Minibinder against 2-amino-3-carboxymuconate-6-semialdehyde decarboxylase: design log

The target is 2-amino-3-carboxymuconate-6-semialdehyde decarboxylase from Rhabditida.

Target sequence: MFKSTSNYPKFDIHAHVLPKDIPDFEKQFGYGGFITLKTNDNYSDGSRDMIKNGQLFRTVQKNCFDTEARIKDMDNAKVNVQCISTVPVMFNYWAKPEDAEITSRFVNDDIYNQCQKYPDRLVPMGTLPLQNIELSIKVSWILINLL

Starting minibinder: NEKELRKFHKKIYKKYKKFLKKAEEKGKSQDSIDGVHEAVNAYLIIAGLLIKRGILDDDDDDALKELFKAIARAFLEDDDEALDLFLDILDDDN

Predicted complex (target, then binder):
């Protein structure tokens, strides 16, 4: 069990993050629907564009993918600990199960690494490729043994 | 052990699939479905870890059910209809 050293009063168990760098899964798998992040120098605040199928899906602020920015926002809001998980658009339930295994393991590794930067403030929450029970068991076993 | 993890997942997977079917029939939004997915993910990981570390007994069905309900309430706090549907499924012993 992980215990924060800060004495802030709030615990947030439902917070979403994005990986800072998302592989080009469309190129890797040969079909679309996967999210990437694109830097746009016109944004002065460090925001980035989420691109899906070559089109702007949503612009996201720096704290969605930058761990230091997230910690700063947590301090300003007096949040002691966040359990962080990937954004729903990265669940990829529509994708082939074998490909969703790959993307879920990627986001789980990314979230674990973000939390290791601030182990007393961030708790990782994994995602499983629930469209396929055998692959979900496989990913769950890997994740439980990591933690 | 992995055999216990597999049995545990199969039980929860049945409940999750039942929710997806009923949610589709009722026309629930993707946000509602995503919320239940997150609750199921959190439960499988948290309960699995607690069982592995000997903190929770995998035969204590009442403790496991209450943990699942607590997680569901946390992840679905703003979606009463999805929460109620999921809690009804969790209470169903079939």
């Amino acid at each position: 069990m992980f215990k924060s050293t800060s004495n802030y009063p709030k615990f947030d168990i439902h917070a979403h993050v994005l990986p800072k760098d998302i592989p080009d899964f469309e190129k890797q798998f040969g079909y679309g629907g996967f999210i990437t992040l694109k830097t746009n120098d016109n944004y002065s605040d460090g925001s980035r564009d989420m691109i899906k199928n070559g089109q702007l899906f949503r612009t996201v602020q720096k704290n969605c993918f930058d761990t230091e920015a997230r910690i700063k926002d947590m301090d300003n809001a007096k949040v002691n600990v966040q359990c962080i998980s990937t954004v729903p658009v990265m669940f990829n339930y529509w994708a082939k199960p074998e490909d969703a295994e790959i993307t879920s393991r990627f986001v789980n590794d990314d979230i674990y690494n973000q939390c290791q930067k601030y182990p007393d403030r961030l708790v990782p929450m994994g995602t499983l490729p629930l469209q396929n029970i055998e692959l979900s068991i496989k990913v769950s076993w890997i994740l439980i043994n990591l933690l | 052990n992995e055999k216990e993890l597999r049995k545990f997942h199969k039980k929860i997977y049945k409940k999750y699939k039942k929710f997806l079917k009923k949610a589709e029939e009722k026309g629930k939004s993707q946000d509602s479905i995503d919320g239940v997915h997150e609750a199921v993910n959190a439960y499988l990981i948290i309960a699995g870890l607690l069982i592995k570390r000997g903190i929770l007994d995998d035969d204590d069905d009442d403790a496991l059910k209450e943990l699942f309900k607590a997680i569901a309430r946390a992840f679905l706090e703003d979606d009463d209809e999805a929460l109620d549907l999921f809690l009804d499924i969790l209470d169903d012993d079939n």

The structures and the binding effects described here all came from computer models; none was measured.

The first round put phenylalanine in place of His37, valine in place of Glu38 and glutamate in place of Arg53. The binder with these edits was predicted to match the incumbent, which stayed as it was. His37, on the binder's helix 2, had packed against the target's Tyr93 and Leu130; phenylalanine kept both and added Phe91. Glu38 had hydrogen-bonded to the target's His14, His16 and Ser85, whereas valine touched only Phe91. Arg53 had bonded to the backbone of the target's Leu147, and glutamate made no steady contact. The greasy gain at 37 may have offset the polar losses, but the round can't separate them.

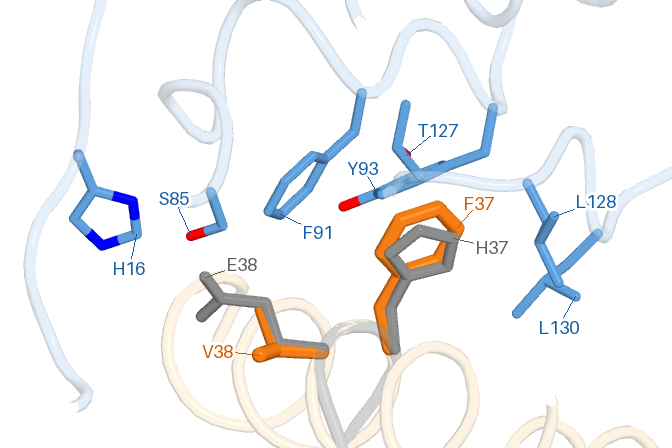
Phenylalanine in place of His37 and valine in place of Glu38, with the old side chains in gray, the new ones in orange, and target residues including His16, Ser85, Phe91 and Tyr93 in blue. These views use one predicted model apiece and draw its polar contacts as dashes; a bond that most other predictions lack is treated as absent in the text.

The next round tried alanine in place of Asp34. Our model estimated that this edit did not change binding, so the incumbent stayed. Asp34, on helix 2, had rested against the target's Pro88 and Phe91; alanine kept only Phe91. Nearby, the binder's Glu38 lost its hydrogen bond to the target's Ser85, while Lys52 gained one to the backbone of Ile144. Asp34 had made no hydrogen bond or salt bridge to the target, which may be why its loss cost so little.

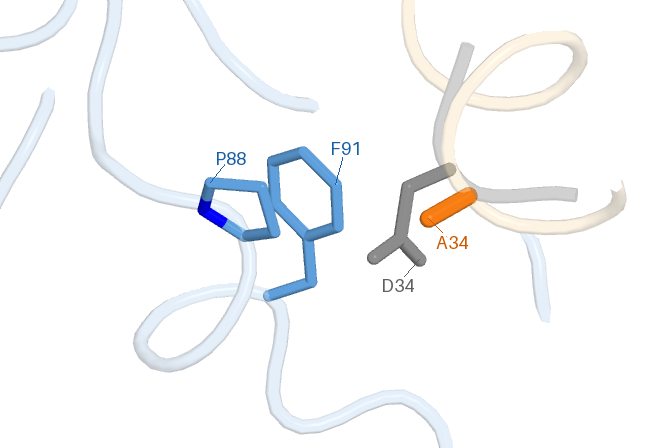
Alanine in place of Asp34, near the target's Pro88 and Phe91.

Round three went the other way in size, with tyrosine in place of Asp34. Predicted binding after this edit was the same, and the incumbent was kept. Tyrosine leaned on the same two target residues, Pro88 and Phe91, as the aspartate had. The binder's Glu38 lost its packing on His16 and its bond to Ser85. The larger aromatic ring reached no new part of the target, which fits the flat result.

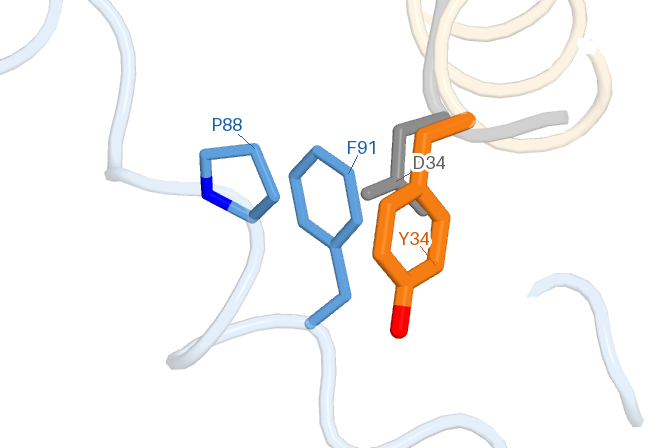
Tyrosine in place of Asp34, near the target's Pro88 and Phe91.

Round four placed lysine in place of Tyr13. Here's what that was predicted to do to the binder: it lowered affinity, and the edit was dropped. Tyr13, on helix 1, had hydrogen-bonded to the backbone of the target's Leu130 and Gln131 and packed on Ile133. Lysine kept the bond to Leu130 and packed on Leu130 and Ile133, but lost the one to Gln131. A flexible, charged chain is probably a poorer partner for this mostly greasy patch than an aromatic ring with a hydroxyl.

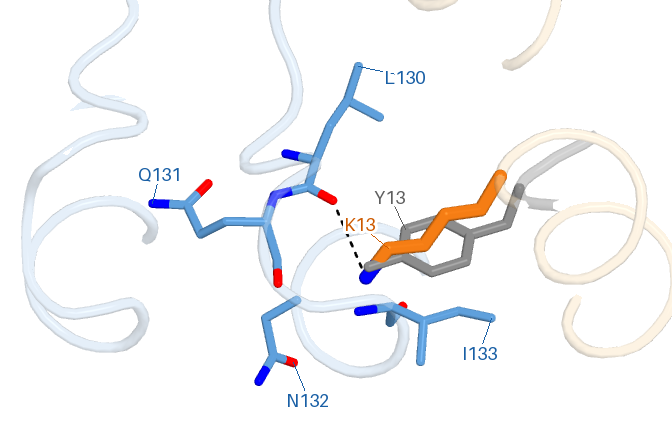
Lysine in place of Tyr13, beside the target's Leu130, Gln131, Asn132 and Ile133.

Round five combined arginine in place of Asn1, asparagine in place of Arg6 and glutamate in place of Lys10. Together they were expected to lower affinity for the target, and the incumbent stood. Arg6, on helix 1, had formed a salt bridge with the target's Glu134 and packed on Ile137; asparagine gave up both for a hydrogen bond to Trp141. Glutamate at 10 still packed on Ile133, as lysine had. Asn1 had only grazed Trp141, and arginine there found nothing steady. Taking two positive charges off a helix that faces the acidic Glu134 likely hurt, though no single edit can be blamed.

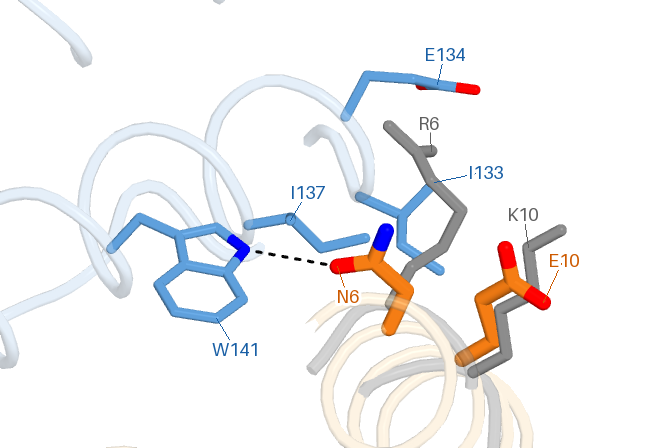
Asparagine in place of Arg6 and glutamate in place of Lys10, near the target's Ile133, Glu134, Ile137 and Trp141.

The sixth round's variant, built from the incumbent, carried methionine in place of His9. Toward the target it was predicted to be neither stronger nor weaker, so nothing was carried forward. His9, on helix 1, had packed on the target's Ile137 and hydrogen-bonded to Ser140. Methionine lost that bond but spread over Ser136, Ile137 and Ser140. Wider greasy contact probably paid for the missing polar one.

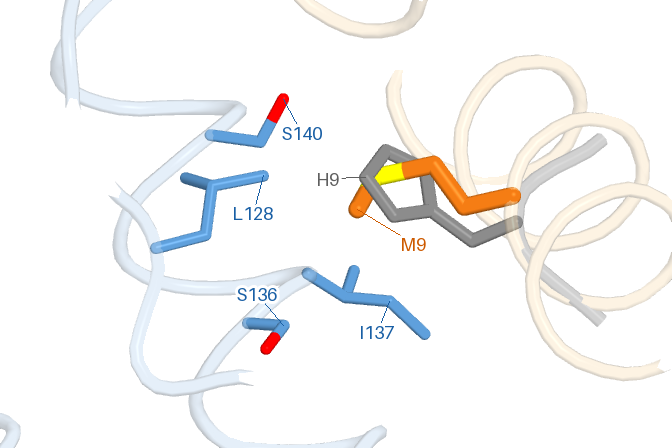
Methionine in place of His9, beside the target's Ser136, Ile137 and Ser140.

Round seven trimmed helix 2 with alanine in place of Ile46. The binder with this edit was predicted to match the incumbent, which was retained. Ile46 had packed on the target's Met125; alanine was too short to keep a steady contact, and the binder's neighboring Ala42 let go of Met125 as well. Contact with this methionine therefore seems to be worth little in the model.

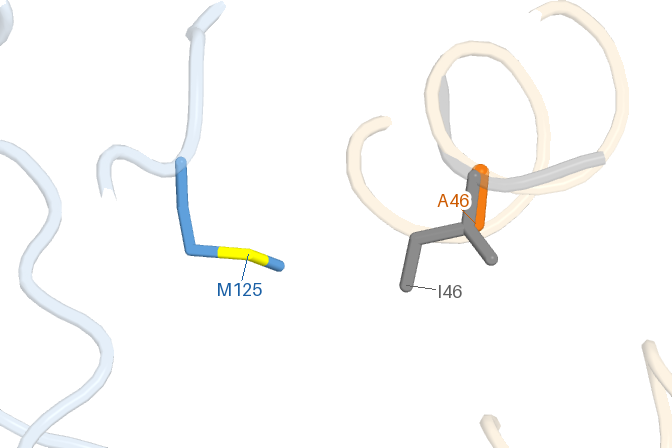
Alanine in place of Ile46, near the target's Met125.

Round eight joined aspartate in place of Asn1, isoleucine in place of Tyr13 and glutamate in place of Leu49. Our model estimated that the set diminished binding, and it was discarded. Isoleucine packed on the target's Leu130 and Ile133 but could not make tyrosine's hydrogen bonds to the backbone of Leu130 and Gln131. On helix 2, Leu49 had packed on the target's Leu147, while glutamate only brushed Ile144, and the binder's Arg53 lost its bond to Leu147. Aspartate at 1 had no steady contact. The missing hydroxyl at 13 and the charge placed among greasy residues at 49 are both plausible causes.

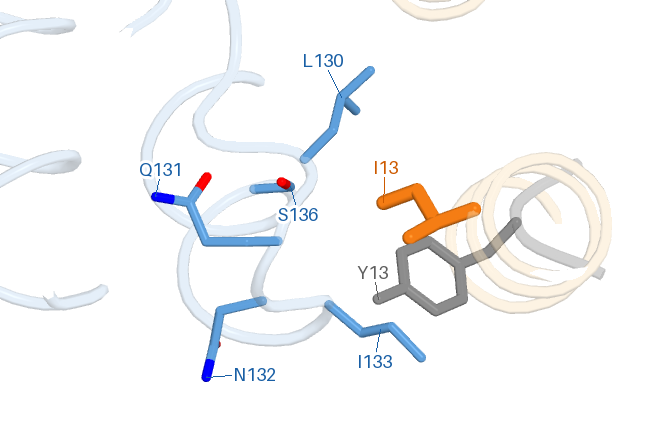
Isoleucine in place of Tyr13, near the target's Leu130, Gln131, Asn132 and Ile133.

Round nine set proline in place of Arg53, toward the end of helix 2. Predicted binding after the edit was the same, and the incumbent stayed. The arginine's hydrogen bond to the backbone of the target's Leu147 disappeared, and proline replaced it with nothing steady. Elsewhere the binder's Ile45 picked up Met125 and Leu49 picked up Ile144, while Glu38 lost its bond to Ser85. The arginine's bond appears to add little.

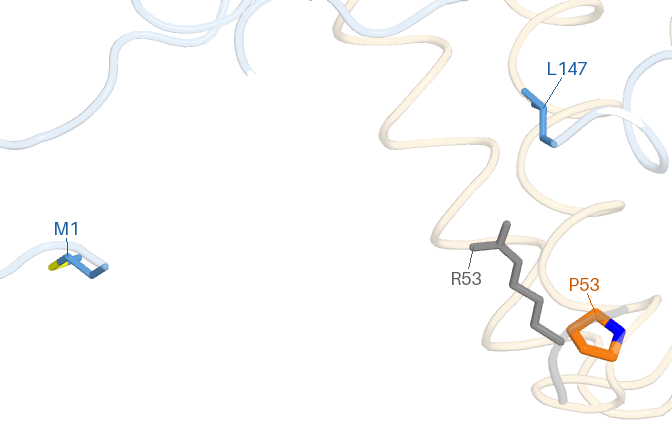
Proline in place of Arg53, near the target's Met1 and Leu147.

Round ten brought proline in place of Leu5, phenylalanine in place of Arg6 and glutamate in place of Asp34. Here's what the model expected of this binder: much lower affinity, so the edits were rejected. Leu5, on helix 1, had packed on the target's Trp141 and Ile144; proline touched Ile137 instead. Phenylalanine at 6 packed on Trp141 but lost arginine's salt bridge with Glu134. Glutamate at 34 held the same contacts as aspartate, with Pro88 and Phe91. Proline tends to disrupt a helix, which may explain much of the large drop, though the edits were not tested apart.

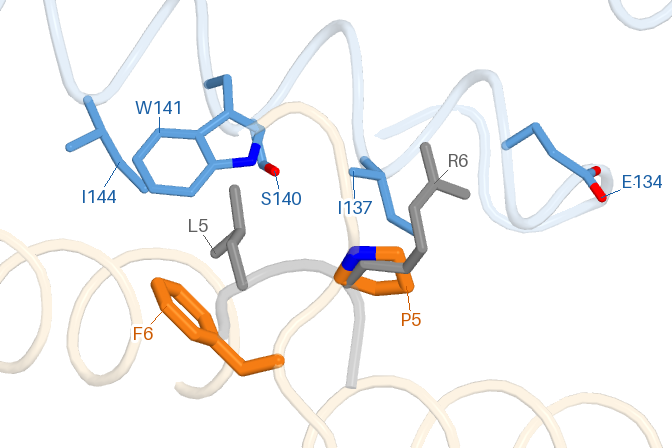
Proline in place of Leu5 and phenylalanine in place of Arg6, near the target's Glu134, Ile137, Trp141 and Ile144.

Round eleven made one edit, asparagine in place of His37. It was expected to raise affinity for the target, and the edited binder became the new incumbent. Histidine had packed on the target's Tyr93 and Leu130; asparagine packed on Phe91 and Tyr93. The binder's Asn41 gained a hydrogen bond to Tyr93 and packing on Leu130. Against that, Tyr13 lost its bond to the backbone of Leu130, and Glu38 its bond to Ser85. With contacts both won and lost, the picture doesn't clearly explain the gain.

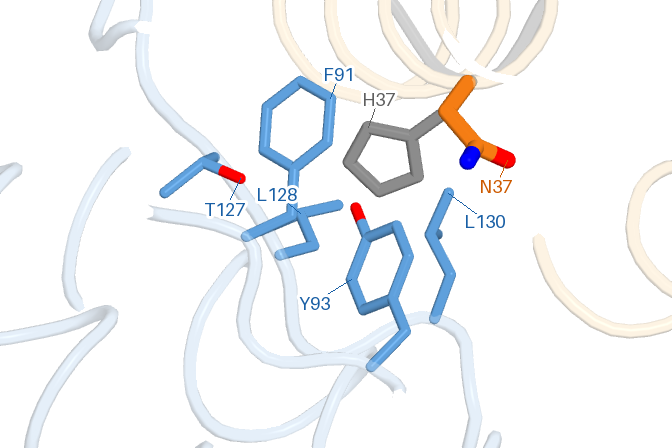
Asparagine in place of His37, near the target's Phe91, Tyr93, Leu128 and Leu130.

Round twelve's variant, built from the new incumbent, had leucine in place of His9, tyrosine in place of Asn37 and tyrosine in place of Lys52. Toward the target it was predicted to be by far the weaker binder, and it was set aside. Leucine kept packing on the target's Ile137 but lost Ser136. Tyrosine at 37 gained Leu130 and a hydrogen bond to the backbone of Leu128. Lys52, on helix 2, had packed on Ile144 and bonded to Asn145; tyrosine swapped that bond for packing on Trp141. The binder's Asn41 also lost its bonds to Tyr93 and Thr127. These contacts don't account for so large a fall, and the edits can't be separated.

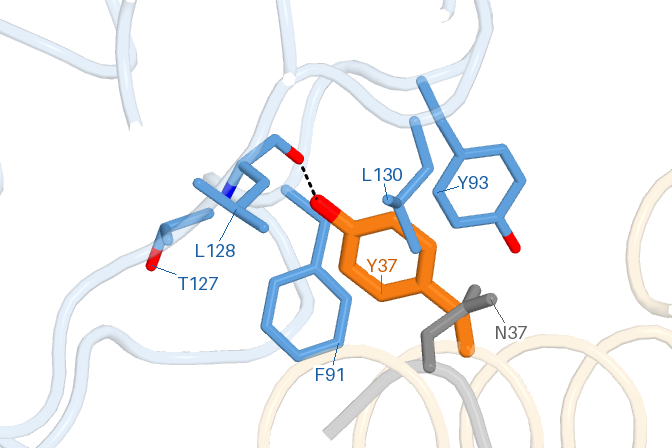
Tyrosine in place of Asn37, near the target's Phe91, Tyr93, Leu128 and Leu130.

Round thirteen used histidine in place of Tyr13, leucine in place of Lys28 and histidine in place of Asn37, which restored the original residue there. The binder with these edits was predicted to underperform the incumbent, which was kept. Histidine at 13 packed on the target's Ile133, as tyrosine had. Position 28, in a loop, touched nothing steadily before or after. Histidine at 37 packed on Phe91 and Leu130 but left Tyr93, and the binder's Asn41 lost its bond to Tyr93. Undoing the earlier edit at 37 is a likely contributor, though not an isolated one.

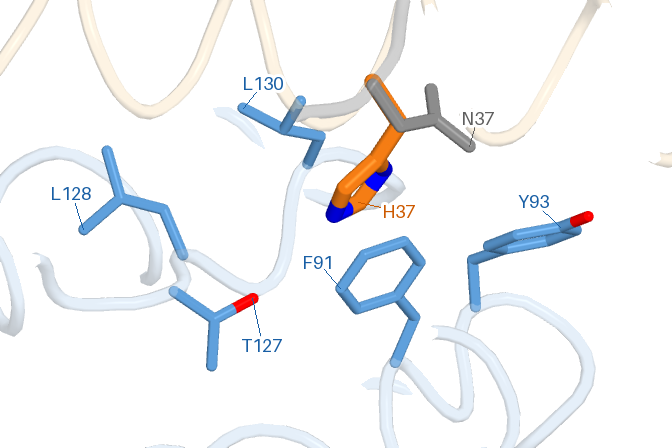
Histidine in place of Asn37, near the target's Phe91, Tyr93, Leu128 and Leu130.

Round fourteen put phenylalanine in place of Asn37, threonine in place of Asn41 and tyrosine in place of Phe75. Our model estimated that the trio boosted binding, and all three edits were carried into a new incumbent. Phenylalanine packed on the target's Phe91, Tyr93 and Leu130. Asn41 had hydrogen-bonded to Tyr93, Thr127 and the backbone of Leu128; threonine only packed, on Thr127 and Leu128. On helix 3, Phe75 had packed on His14, and tyrosine made looser contact there. The binder's Gln30 gained a bond to Tyr93. An aromatic ring at 37 suits such aromatic and greasy neighbors, but credit belongs to the set.

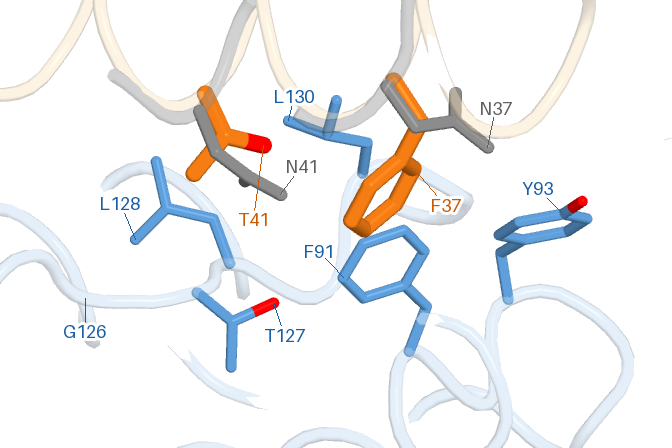
Phenylalanine in place of Asn37 and threonine in place of Asn41, near the target's Phe91, Tyr93, Thr127, Leu128 and Leu130.

Round fifteen tested tryptophan in place of Leu5, serine in place of Arg6 and leucine in place of Val40. Predicted binding after these edits was weaker, and the incumbent remained. Leucine at 5 had packed on the target's Trp141; tryptophan packed on Ser140, Trp141 and Ile144 and hydrogen-bonded to Ser140. Serine at 6 still touched Ile137 but lost the salt bridge with Glu134. On helix 2, Val40 had packed on Leu130, and leucine found no steady contact. The lost charge pair may have outweighed the gains at 5, though the edits came together.

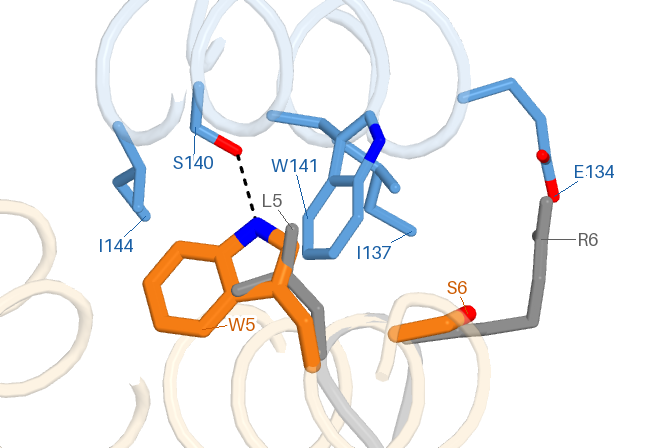
Tryptophan in place of Leu5 and serine in place of Arg6, near the target's Glu134, Ser140, Trp141 and Ile144.

Round sixteen made a single edit, tyrosine in place of Leu5. Here's what it was predicted to do to this binder: it raised affinity, and the result became the incumbent. Where leucine had packed only on the target's Trp141, tyrosine packed on Ser140, Trp141 and Ile144 and hydrogen-bonded to Ser140. The binder's His9 gained a bond to Ser136, while Val40 lost Leu130. Tyrosine probably suits this spot because its ring can cover greasy surface while its hydroxyl serves the polar serine.

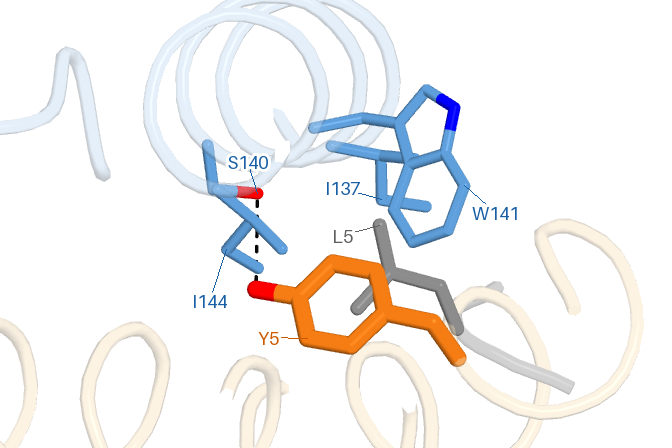
Tyrosine in place of Leu5, near the target's Ile137, Ser140, Trp141 and Ile144.

Round seventeen tried valine in place of Tyr16, on helix 1. The edit was expected to lower affinity for the target, and it was not kept. Tyr16 had packed on the target's Leu130; valine made no steady contact. The binder's Lys10 gained a salt bridge with Glu134, but Gln30 and Asp34 lost their hydrogen bonds to Tyr93, and Phe37 came off Phe91. Valine is probably too small to cover Leu130.

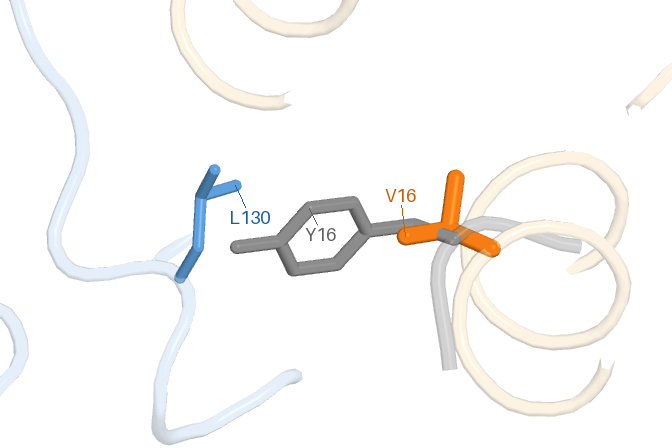
Valine in place of Tyr16, near the target's Leu130.

The best design overall was therefore the one from round sixteen, predicted to bind far better than the start. It differs from the start by Tyr5, Phe37, Thr41 and Tyr75.

Final design: NEKEYRKFHKKIYKKYKKFLKKAEEKGKSQDSIDGVFEAVTAYLIIAGLLIKRGILDDDDDDALKELFKAIARAYLEDDDEALDLFLDILDDDN

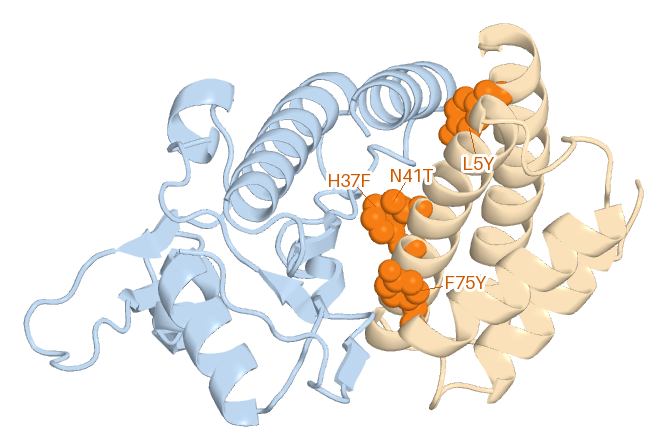
The whole final complex, with the target in pale blue, the binder in pale orange, and the side chains that differ from the start as orange spheres.

For this target, the predictions favor a binder whose helix 1 offers tyrosines and a positive charge. Tyrosine at 5 suits the target's Ser140, Trp141 and Ile144. Tyrosine at 13 and 16 suits the stretch around Leu130 and Ile133: lysine at 13 and valine at 16 each lowered predicted binding alone, and isoleucine and histidine at 13 sat in sets that did worse. Arginine at 6 pairs with Glu134, and every set that removed it fared worse, though never in isolation.

On helix 2, position 37 faces Phe91 and Tyr93. Asparagine there beat histidine on its own, and phenylalanine did well as part of a set. A greasy residue at 49 and lysine at 52 look worth keeping, but the evidence comes only from combined edits. Positions 34, 46 and 53 tolerated single changes, as did 9 on helix 1, so they are reasonable places to adjust other properties. What to avoid, on these predictions, is small or charged replacements for the helix 1 tyrosines, loss of the positive charge opposite Glu134, and, more tentatively, proline within helix 1 or an acidic residue at 49.